Designing an antibody Fv against a Bacillaceae stress protein

A surface that mixes exposed hydrophobic side chains with charged ones poses a double problem: a binder must cover the nonpolar groups without stranding the charges away from water or a partner. The site on this target, a stress protein from Bacillaceae, was such a surface, with a loop of proline, methionine and phenylalanine alongside lysines and acidic residues. All structures and binding outcomes described here were computed, not measured.

Target sequence: MFIVGALCLSIASLTACRSNNTKTPTESKQEKKETKVTVDSIMIEFKNVGLQVENQTNLPQKKFGNLRKEGKRIVVPTLGEDKGGRLFEITKKEDLEKVNKYYDKLGNSAPMFFSHTHAKGNFLLQMNGDMKDEEFAKYKDVMDKFIK

Starting design: VH: DVQLQESGPSLVKPSQTLSLTCSVTGDSITRGFWSWIRKFPGNRLEYMGFVKSDGSTYYNPSLKSRISITRDTSKNQYYLDLNSVTTEDTATYYCANLKDGYWGQGTLVTVSA VL: DIVLTQSPATLSVTPGNSVSLSCRASQSVLELFHWYQQKSHESPRLLIKYADELHSGIPSRFSGSGSGTDFTLSINSVETEDFGMYFCQQLFSLPVTFGGGTKLEIK

In silico complex, binder last:
């Protein structure tokens, strides 16, 4: 837990996201009645409403890999060089709560490492604490509307 | 390229206020945490405090309210005032963004009669 | 305040040999922990961030390990340019604190 937690605190190490080869979701289905909500489809919805989710890359195993089904790191250039956040898909409710509580505990104990977090369904968004509340609210609104 | 540069006097008399400026280029001081650190003779480092994105501050209790950190966002500069200095305040003063690991060159301030 | 204790205070090494520097925290700092190098008349240079992440531009002979209270900086095959002071830093709790340093010098 704590070793994985330290990597989650490595917000400054987001510099690894230099490649624009992050693929759009390749598993689009034609007009199937329902499209499964995924990390990739949420990212597309963020982009559709004009929110920044640049340089999407897979999270390393050290970033809660034993707790999550999937996770992507994103860059939000208006926050500064290589600043952004992470979107996790975590299928077990207790594991999602562990990751969410980790960020809450971190921000309370280490104020310089405060993060915005929002959980909806099986997804948890963590965002660099320098993002203003009203800007983060836009991401929350997309998640609340798009994720059932 | 984020760069930080300290400026200010190198000599201050006891009981006066030590005032330093940190000029920041390559990033905006309206984001993140902007700190002052000093290194005493003998290599001991002491964290002094920060000003953060919303203008709020933290000060090390060891400085007993002698410290003030302010900023001017239009100049992208932040400032250190240390009141009532003594010879014990002789040190090299650094401005820094510690989370991202950016440090200024440091400026030696000597407190002497 | 969280106390960081570095050991040894001085480490003499022949170039080409490998060394390890220790830093111990008085309580857990998780991985919110950096290693710096500082040569005479220079500013601190970030080497390792968050306990084990090599900072951009730092040679791969440097590495870090540990979490919680016990941290190690390792230098594989020391080069002449590596001599100088090394400091640890925690960012878990305010005030930020630093170790007393280890001087790496030529044997």
């Amino acid at each position: 837990m704590f070793i994985v937690g330290a990597l989650c605190l490595s917000i400054a190490s987001l510099t690894a996201c230099r490649s624009n080869n992050t693929k759009t979701p390749t598993e689009s289905k034609q007009e199937k009645k329902e499209t499964k909500v995924t990390v990739d489809s949420i990212m597309i919805e963020f982009k559709n409403v004009g929110l920044q989710v640049e340089n999407q890359t897979n999270l390393p195993q050290k970033k809660f890999g034993n707790l999550r089904k999937e996770g992507k790191r994103i860059v939000v250039p208006t926050l500064g060089e290589d600043k952004g956040g992470r979107l996790f898909e975590i299928t077990k409710k207790e594991d999602l709560e562990k990751v969410n509580k980790y960020y809450d505990k971190l921000g309370n104990s280490a104020p310089m490492f405060f993060s915005h977090t929002h959980a909806k369904g099986n997804f948890l968004l963590q965002m660099n604490g320098d993002m203003k509340d009203e800007e983060f609210a836009k991401y929350k609104d997309v998640m609340d509307k798009f994720i059932k | 390229d984020v760069q930080l540069q300290e400026s200010g006097p190198s000599l201050v008399k006891p009981s006066q206020t030590l005032s330093l400026t940190c000029s920041v280029t390559g990033d905006s001081i309206t984001r993140g945490f902007w700190s002052w650190i000093r290194k005493f003779p003998g290599n001991r480092l002491e964290y002094m405090g920060f000003v953060k994105s919303d203008g709020s501050t933290y000060y090390n209790p060891s400085l007993k309210s002698r410290i003030s950190i302010t900023r001017d966002t239009s100049k992208n500069q932040y400032y250190l005032d240390l009141n009532s200095v003594t010879t014990e305040d002789t040190a090299t003063y650094y401005c820094a963004n510690l989370k991202d690991g950016y440090w200024g060159q440091g400026t030696l301030v000597t407190v002497s009669a | 305040d969280i106390v960081l204790t570095q050991s040894p205070a001085t480490l003499s090494v022949t170039p080409g040999n490998s060394v390890s520097l220790s830093c111990r925290a008085s309580q857990s700092v998780l991985e919110l922990f950096h290693w710096y190098q500082q040569k005479s008349h220079e500013s601190p240079r970030l080497l390792i961030k968050y306990a084990d992440e090599l900072h951009s531009g730092i040679p791969s002979r440097f590495s870090g390990s540990g979490s919680g209270t016990d941290f190690t900086l390792s230098i594989n095959s020391v080069e002449t340019e590596d001599f100088g002071m090394y400091f640890c830093q925690q960012l878990f709790s305010l005030p930020v604190t630093f170790g007393g340093g280890t001087k790496l010098e030529i044997k």

Numbering is sequential along each chain, and binder residues are marked VH or VL. At the start, VH K99 and VL L32, Y50 and L91 surrounded target F113, while VH F33 lay against target M112. Each mutant was made from, and compared with, the best design so far, called the reference.

1. Following VH G32K, predicted affinity decreased. This CDR-H1 glycine had formed a backbone hydrogen bond to target D130. Lysine rested against the aspartate without keeping that bond or forming a salt bridge, and VH R31 lost its packing against target L79. A new contact between VH F33 and target P111 apparently did not compensate.

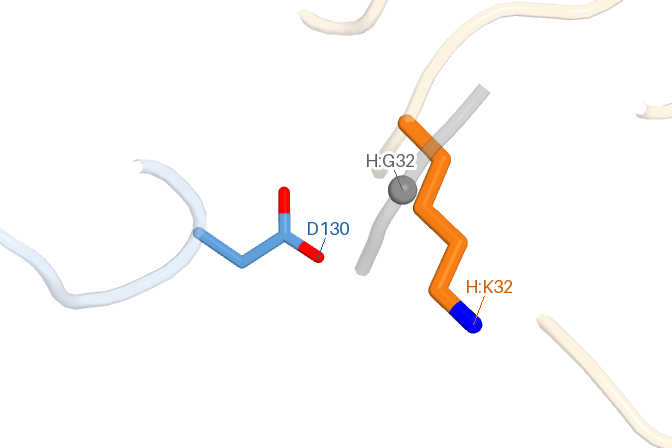
VH G32K beside target D130, with the old residue in gray, the new one in orange and the target in blue. These views use one predicted model apiece and draw its polar contacts as dashes; only those that persist from model to model count as bonds in the text.

2. As a result of VL E31G, modelled affinity was reduced. The CDR-L1 glutamate had no consistent partner in the starting complex, and the mutant could not be placed reliably, so contacts did not explain the loss.

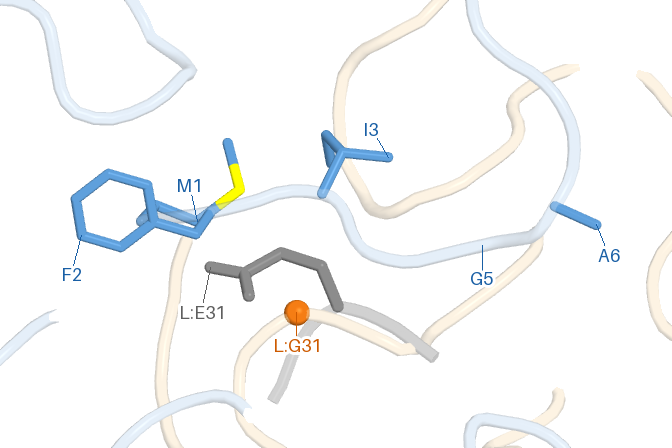
VL E31G, shown with target M1, F2, I3, G5 and A6.

3. The next substitution was VH R31Q, and the predicted outcome was a large decline. In CDR-H1, arginine had lain against target L79 and hydrogen-bonded to its backbone. The shorter, neutral glutamine may have been unable to do the same, although the mutant's binding geometry was too uncertain to tell.

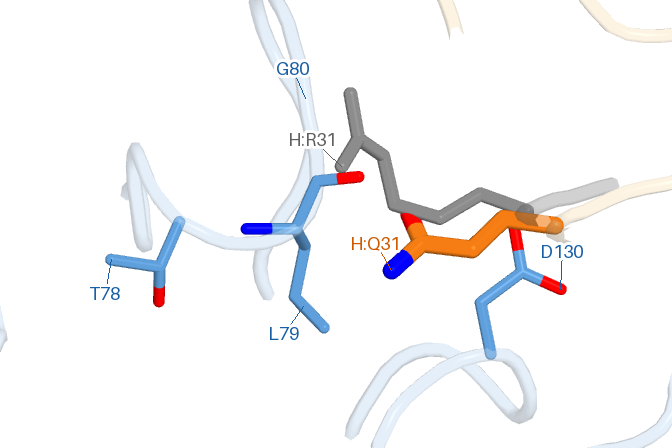
VH R31Q, shown with target T78, L79, G80 and D130.

4. VL K49T reduced predicted binding. Neither residue at this framework position made lasting contact with the target, yet the binder shifted, bringing VH F33 onto target P111 and pairing VL E53 with target K63. These added contacts left the decline unexplained.

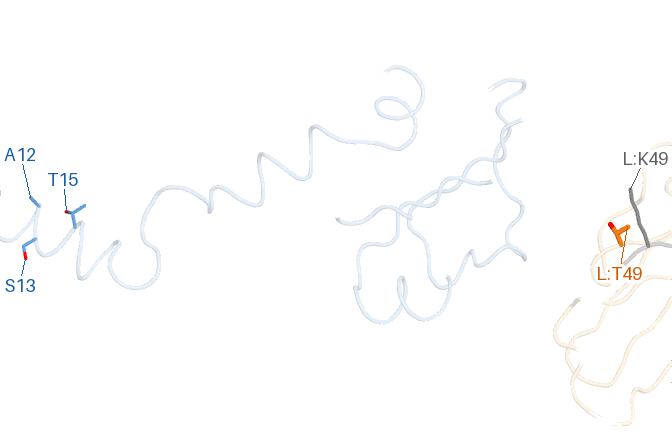
VL K49T, shown with target A12, S13 and T15.

5. With VL E31L/Y50D/V96Y, computed affinity fell. Previously, VL Y50 in CDR-L2 had packed against target F113, VL V96 in CDR-L3 had grazed target M112, and VL E31 had lacked a steady partner. No dependable complex emerged, and no single substitution could be blamed.

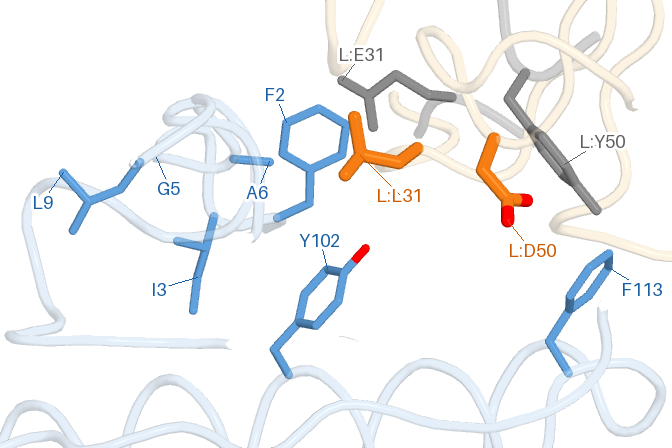
VL E31L/Y50D, shown with target residues including Y102 and F113.

6. VL L32P was predicted to be an improvement, and it became the reference. Proline in CDR-L1 kept leucine's contact with target F113 and also reached target L106. The binder repositioned: VH F33 met target P111, VH Y47 met target M112, and VL E31 formed a salt bridge with target K63, while VH R31 and G32 gave up their hydrogen bonds to target L79 and D130. The compact ring, which restricts the backbone, may have shaped the loop to fit this nonpolar patch.

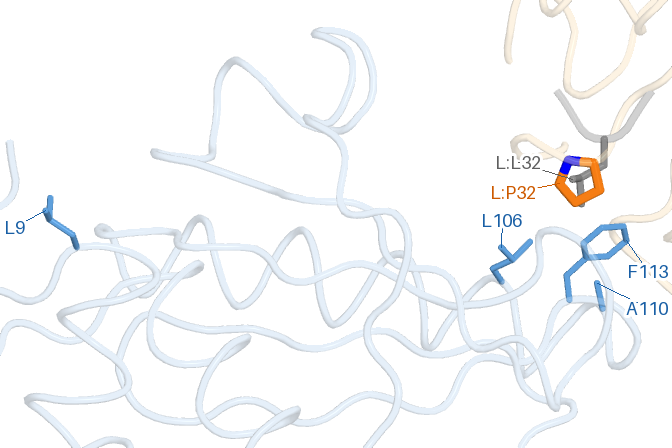
VL L32P, shown with target L9, L106, A110 and F113.

7. Following VH I29V with VL E31F/P32L, expected affinity decreased. VH position 29 in CDR-H1 had no stable contact either way, and the restored leucine still touched target L106 and F113. Phenylalanine kept VL E31's packing against target Y102, but lost its hydrogen bond to that tyrosine and its salt bridge to target K63. The binder also shifted, shedding contacts with target P111 and M112, so several causes were possible.

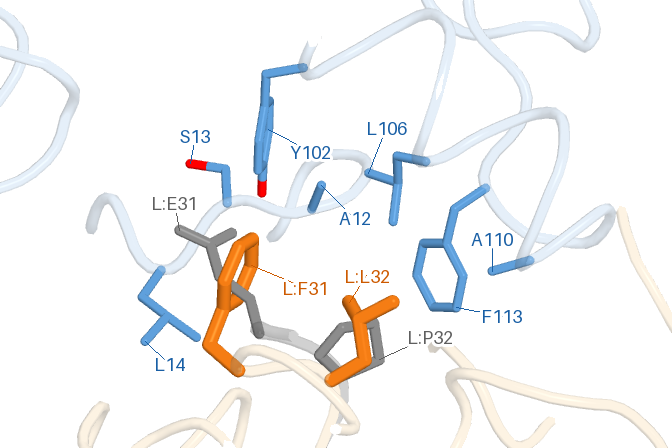
VL E31F/P32L, with the old binder overlaid on the new pose and target residues including Y102, L106 and F113.

8. As a result of VL F92L, some predicted affinity was lost. The CDR-L3 phenylalanine had spanned target L106 and S109, with a hydrogen bond between its backbone and that of target A110. Leucine retained only the serine contact, suggesting that the broader ring was needed to cover this stretch.

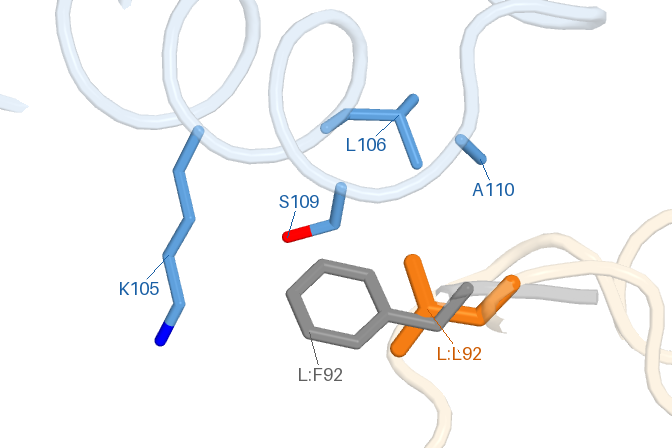
VL F92L, shown with target K105, L106, S109 and A110.

9. The binder next received VL L30Y, and computed binding declined. Leucine in CDR-L1 had nestled against the helical target residues Y102 and L106. Tyrosine instead touched and hydrogen-bonded to target K105, probably a poor exchange for hydrophobic packing.

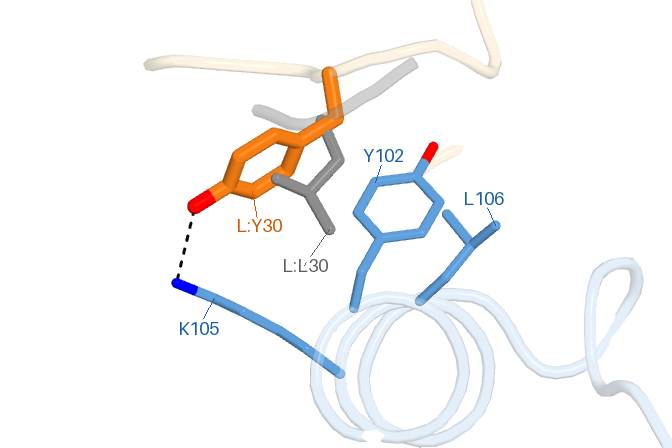
VL L30Y, shown with target Y102, K105 and L106.

10. VH F33L reduced modelled binding. The CDR-H1 ring had covered target P111 and M112, whereas leucine reached only the methionine, which also lost its contacts with VH Y47 and F50. Aromatic faces stack well against proline, which may explain the preference.

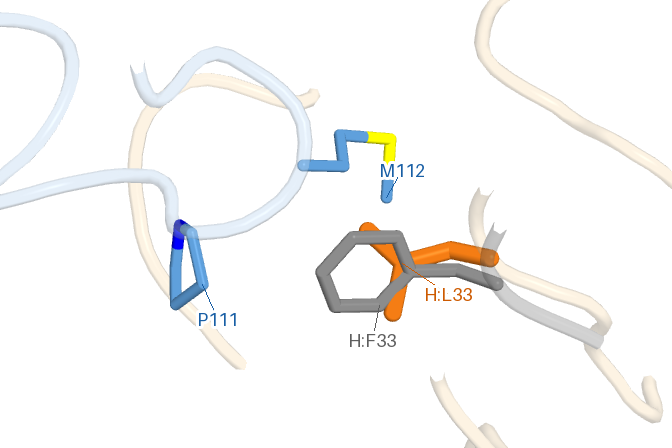
VH F33L, shown with target P111 and M112.

11. With VL E31F alone, predicted affinity fell sharply. Phenylalanine could supply neither glutamate's salt bridge to target K63 nor its hydrogen bond to target Y102, and the mutant had no trustworthy placement. This pointed to a role for the carboxylate, although the same substitution had accompanied a milder decline in mutant 7.

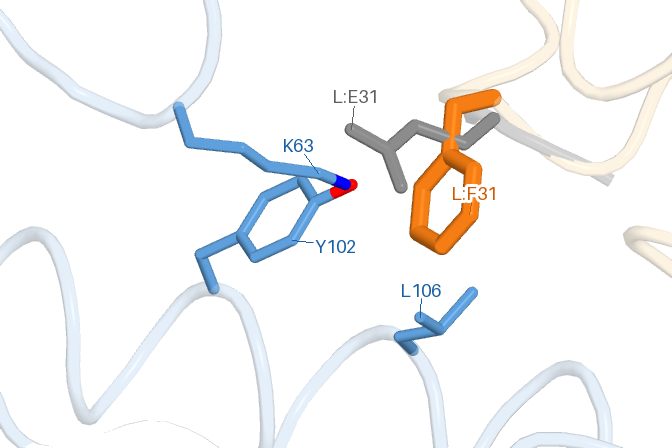
VL E31F, shown with target K63, Y102 and L106.

12. VL D52T was a predicted setback. The CDR-L2 aspartate's salt bridge with target K62 became a hydrogen bond, and VH Y47 lost contact with target M112. A neutral hydroxyl was presumably a weaker partner for lysine than a carboxylate.

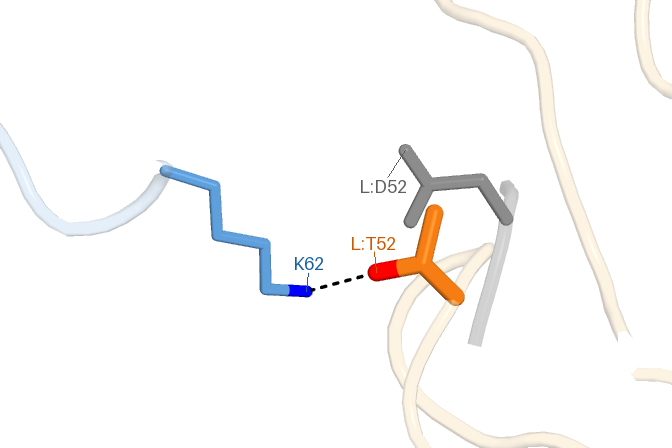
VL D52T, shown with target K62.

13. Following VH D100Y, computed affinity increased greatly, and the substitution joined VL L32P in the reference. The CDR-H3 aspartate had formed a salt bridge with target K83. Tyrosine lay along that lysine and hydrogen-bonded to target N128 and D130, while new salt bridges linked VH D27 to target K83 and VH R31 to target E135. The ring and hydroxyl apparently engaged more of the site, and the lysine still had a countercharge.

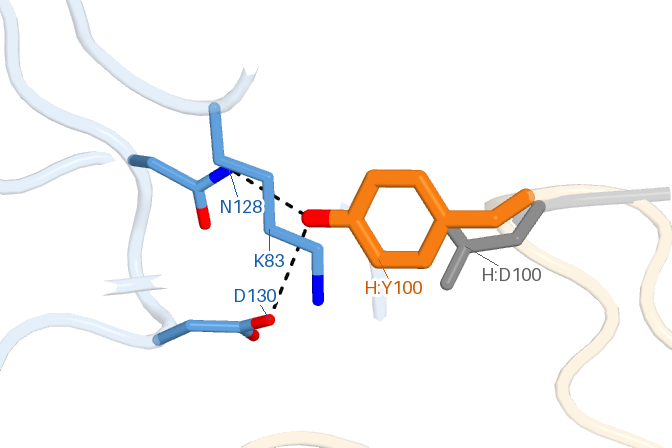
VH D100Y, shown with target K83, N128 and D130.

14. As a result of VL D52S, expected affinity dropped. Like threonine, serine replaced the salt bridge to target K62 with a hydrogen bond. VL L30 also parted from target L106, and VL F92 lost its backbone bond to target A110. Declines with both hydroxyl residues suggested that charge mattered here.

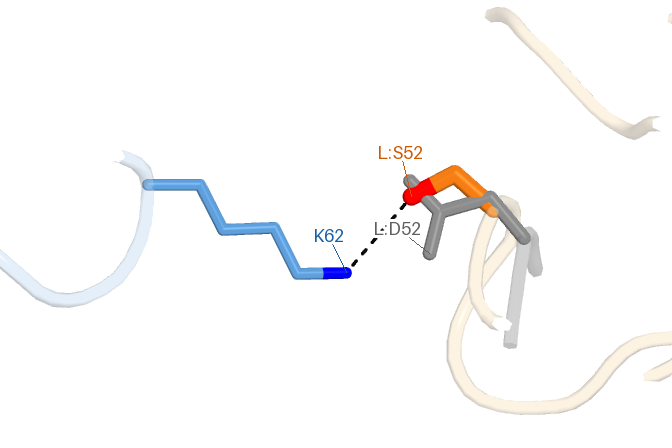
VL D52S, shown with target K62.

15. The next substitution was VH F50W, with essentially no change in predicted binding. Phenylalanine in CDR-H2 had packed against target M112, which the bulkier tryptophan only brushed. The loss of VH Y47's contact with that methionine and of VL F92's backbone bond also had little apparent cost. The reference kept phenylalanine.

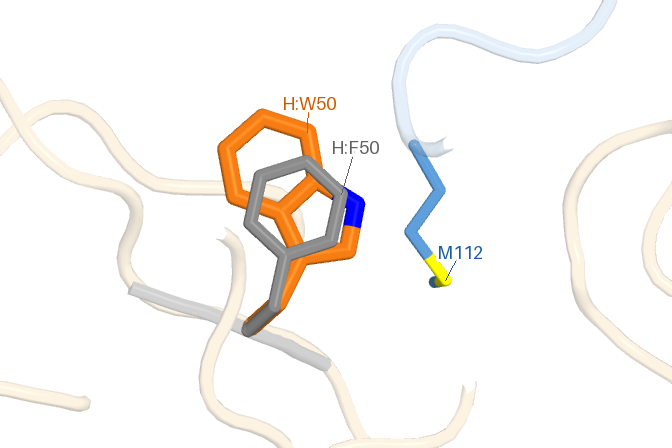
VH F50W, shown with target M112.

16. VH L98P with VL Y50D/L91P boosted modelled binding, and all three were carried forward. VH P98 in CDR-H3 gave up leucine's contact with target M112, VL D50 only skimmed target F113 where tyrosine had packed, and VL P91 in CDR-L3 stayed against that phenylalanine. Elsewhere, VH K99 gained a salt bridge to target D130 and VL F92 packed against target A110 instead of hydrogen-bonding to it. These gains may have outweighed the losses, including a salt bridge between VL E53 and target K62, and the approach of VH D1 to the like-charged target E81. No substitution could be credited individually.

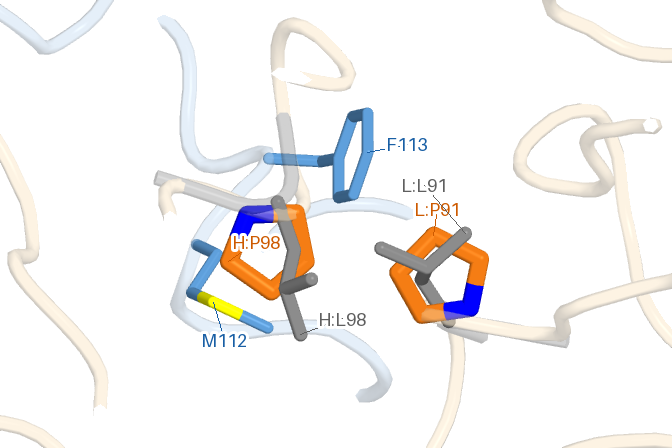
VL L91P and VH L98P, shown with target M112 and F113.

17. With VH R31K, predicted affinity fell steeply. Arginine had touched target L79, hydrogen-bonded to the backbone of target D130 and paired with target E135. Lysine made only a hydrogen bond to the backbone of target L79. Together with the glutamine result, this implied that arginine's reach and branched guanidinium group mattered beyond positive charge alone.

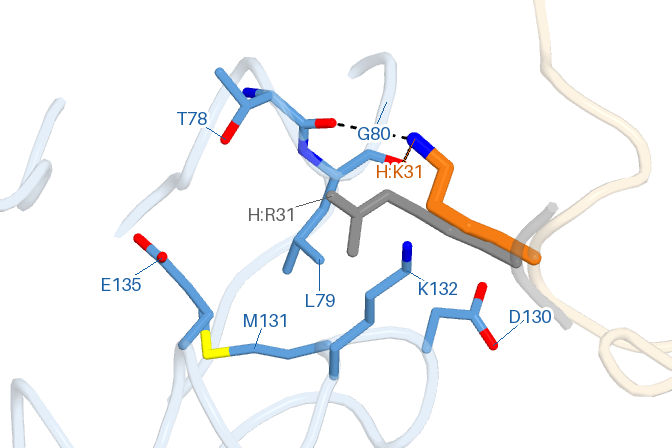
VH R31K, shown with target residues including L79, D130 and E135.

The best design was mutant 16, carrying VH L98P/D100Y and VL L32P/Y50D/L91P. It was predicted to bind far better than the starting design, through a confidently modelled interface.

Final design: VH: DVQLQESGPSLVKPSQTLSLTCSVTGDSITRGFWSWIRKFPGNRLEYMGFVKSDGSTYYNPSLKSRISITRDTSKNQYYLDLNSVTTEDTATYYCANPKYGYWGQGTLVTVSA VL: DIVLTQSPATLSVTPGNSVSLSCRASQSVLEPFHWYQQKSHESPRLLIKDADELHSGIPSRFSGSGSGTDFTLSINSVETEDFGMYFCQQPFSLPVTFGGGTKLEIK

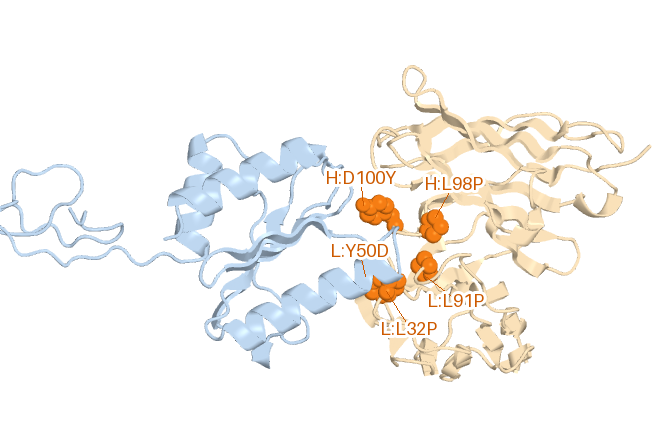
The final complex, with the target in pale blue, the binder in pale orange and side chains that differ from the start as orange spheres.

Against this target, the predictions favored closely fitted nonpolar side chains over the hydrophobic loop and adjoining helix. These were a compact proline at VL 32 for target L106 and F113, leucine at VL 30 for target Y102 and L106, and aromatic rings at VH 33 for target P111 and M112 and at VL 92 for target L106, S109 and A110. Around that patch, they favored carboxylates at VL 31 and 52 facing target K63 and K62, tyrosine at VH 100 among target K83, N128 and D130, and arginine at VH 31 reaching target L79, D130 and E135. VH K99 linked the nonpolar and polar regions but was never varied. The changes to avoid, by these predictions, were shrinking the rings at VH 33 or VL 92 to leucine, enlarging VL L30 to tyrosine or VH G32 to lysine, removing either carboxylate, and replacing VH R31, even with another positive residue.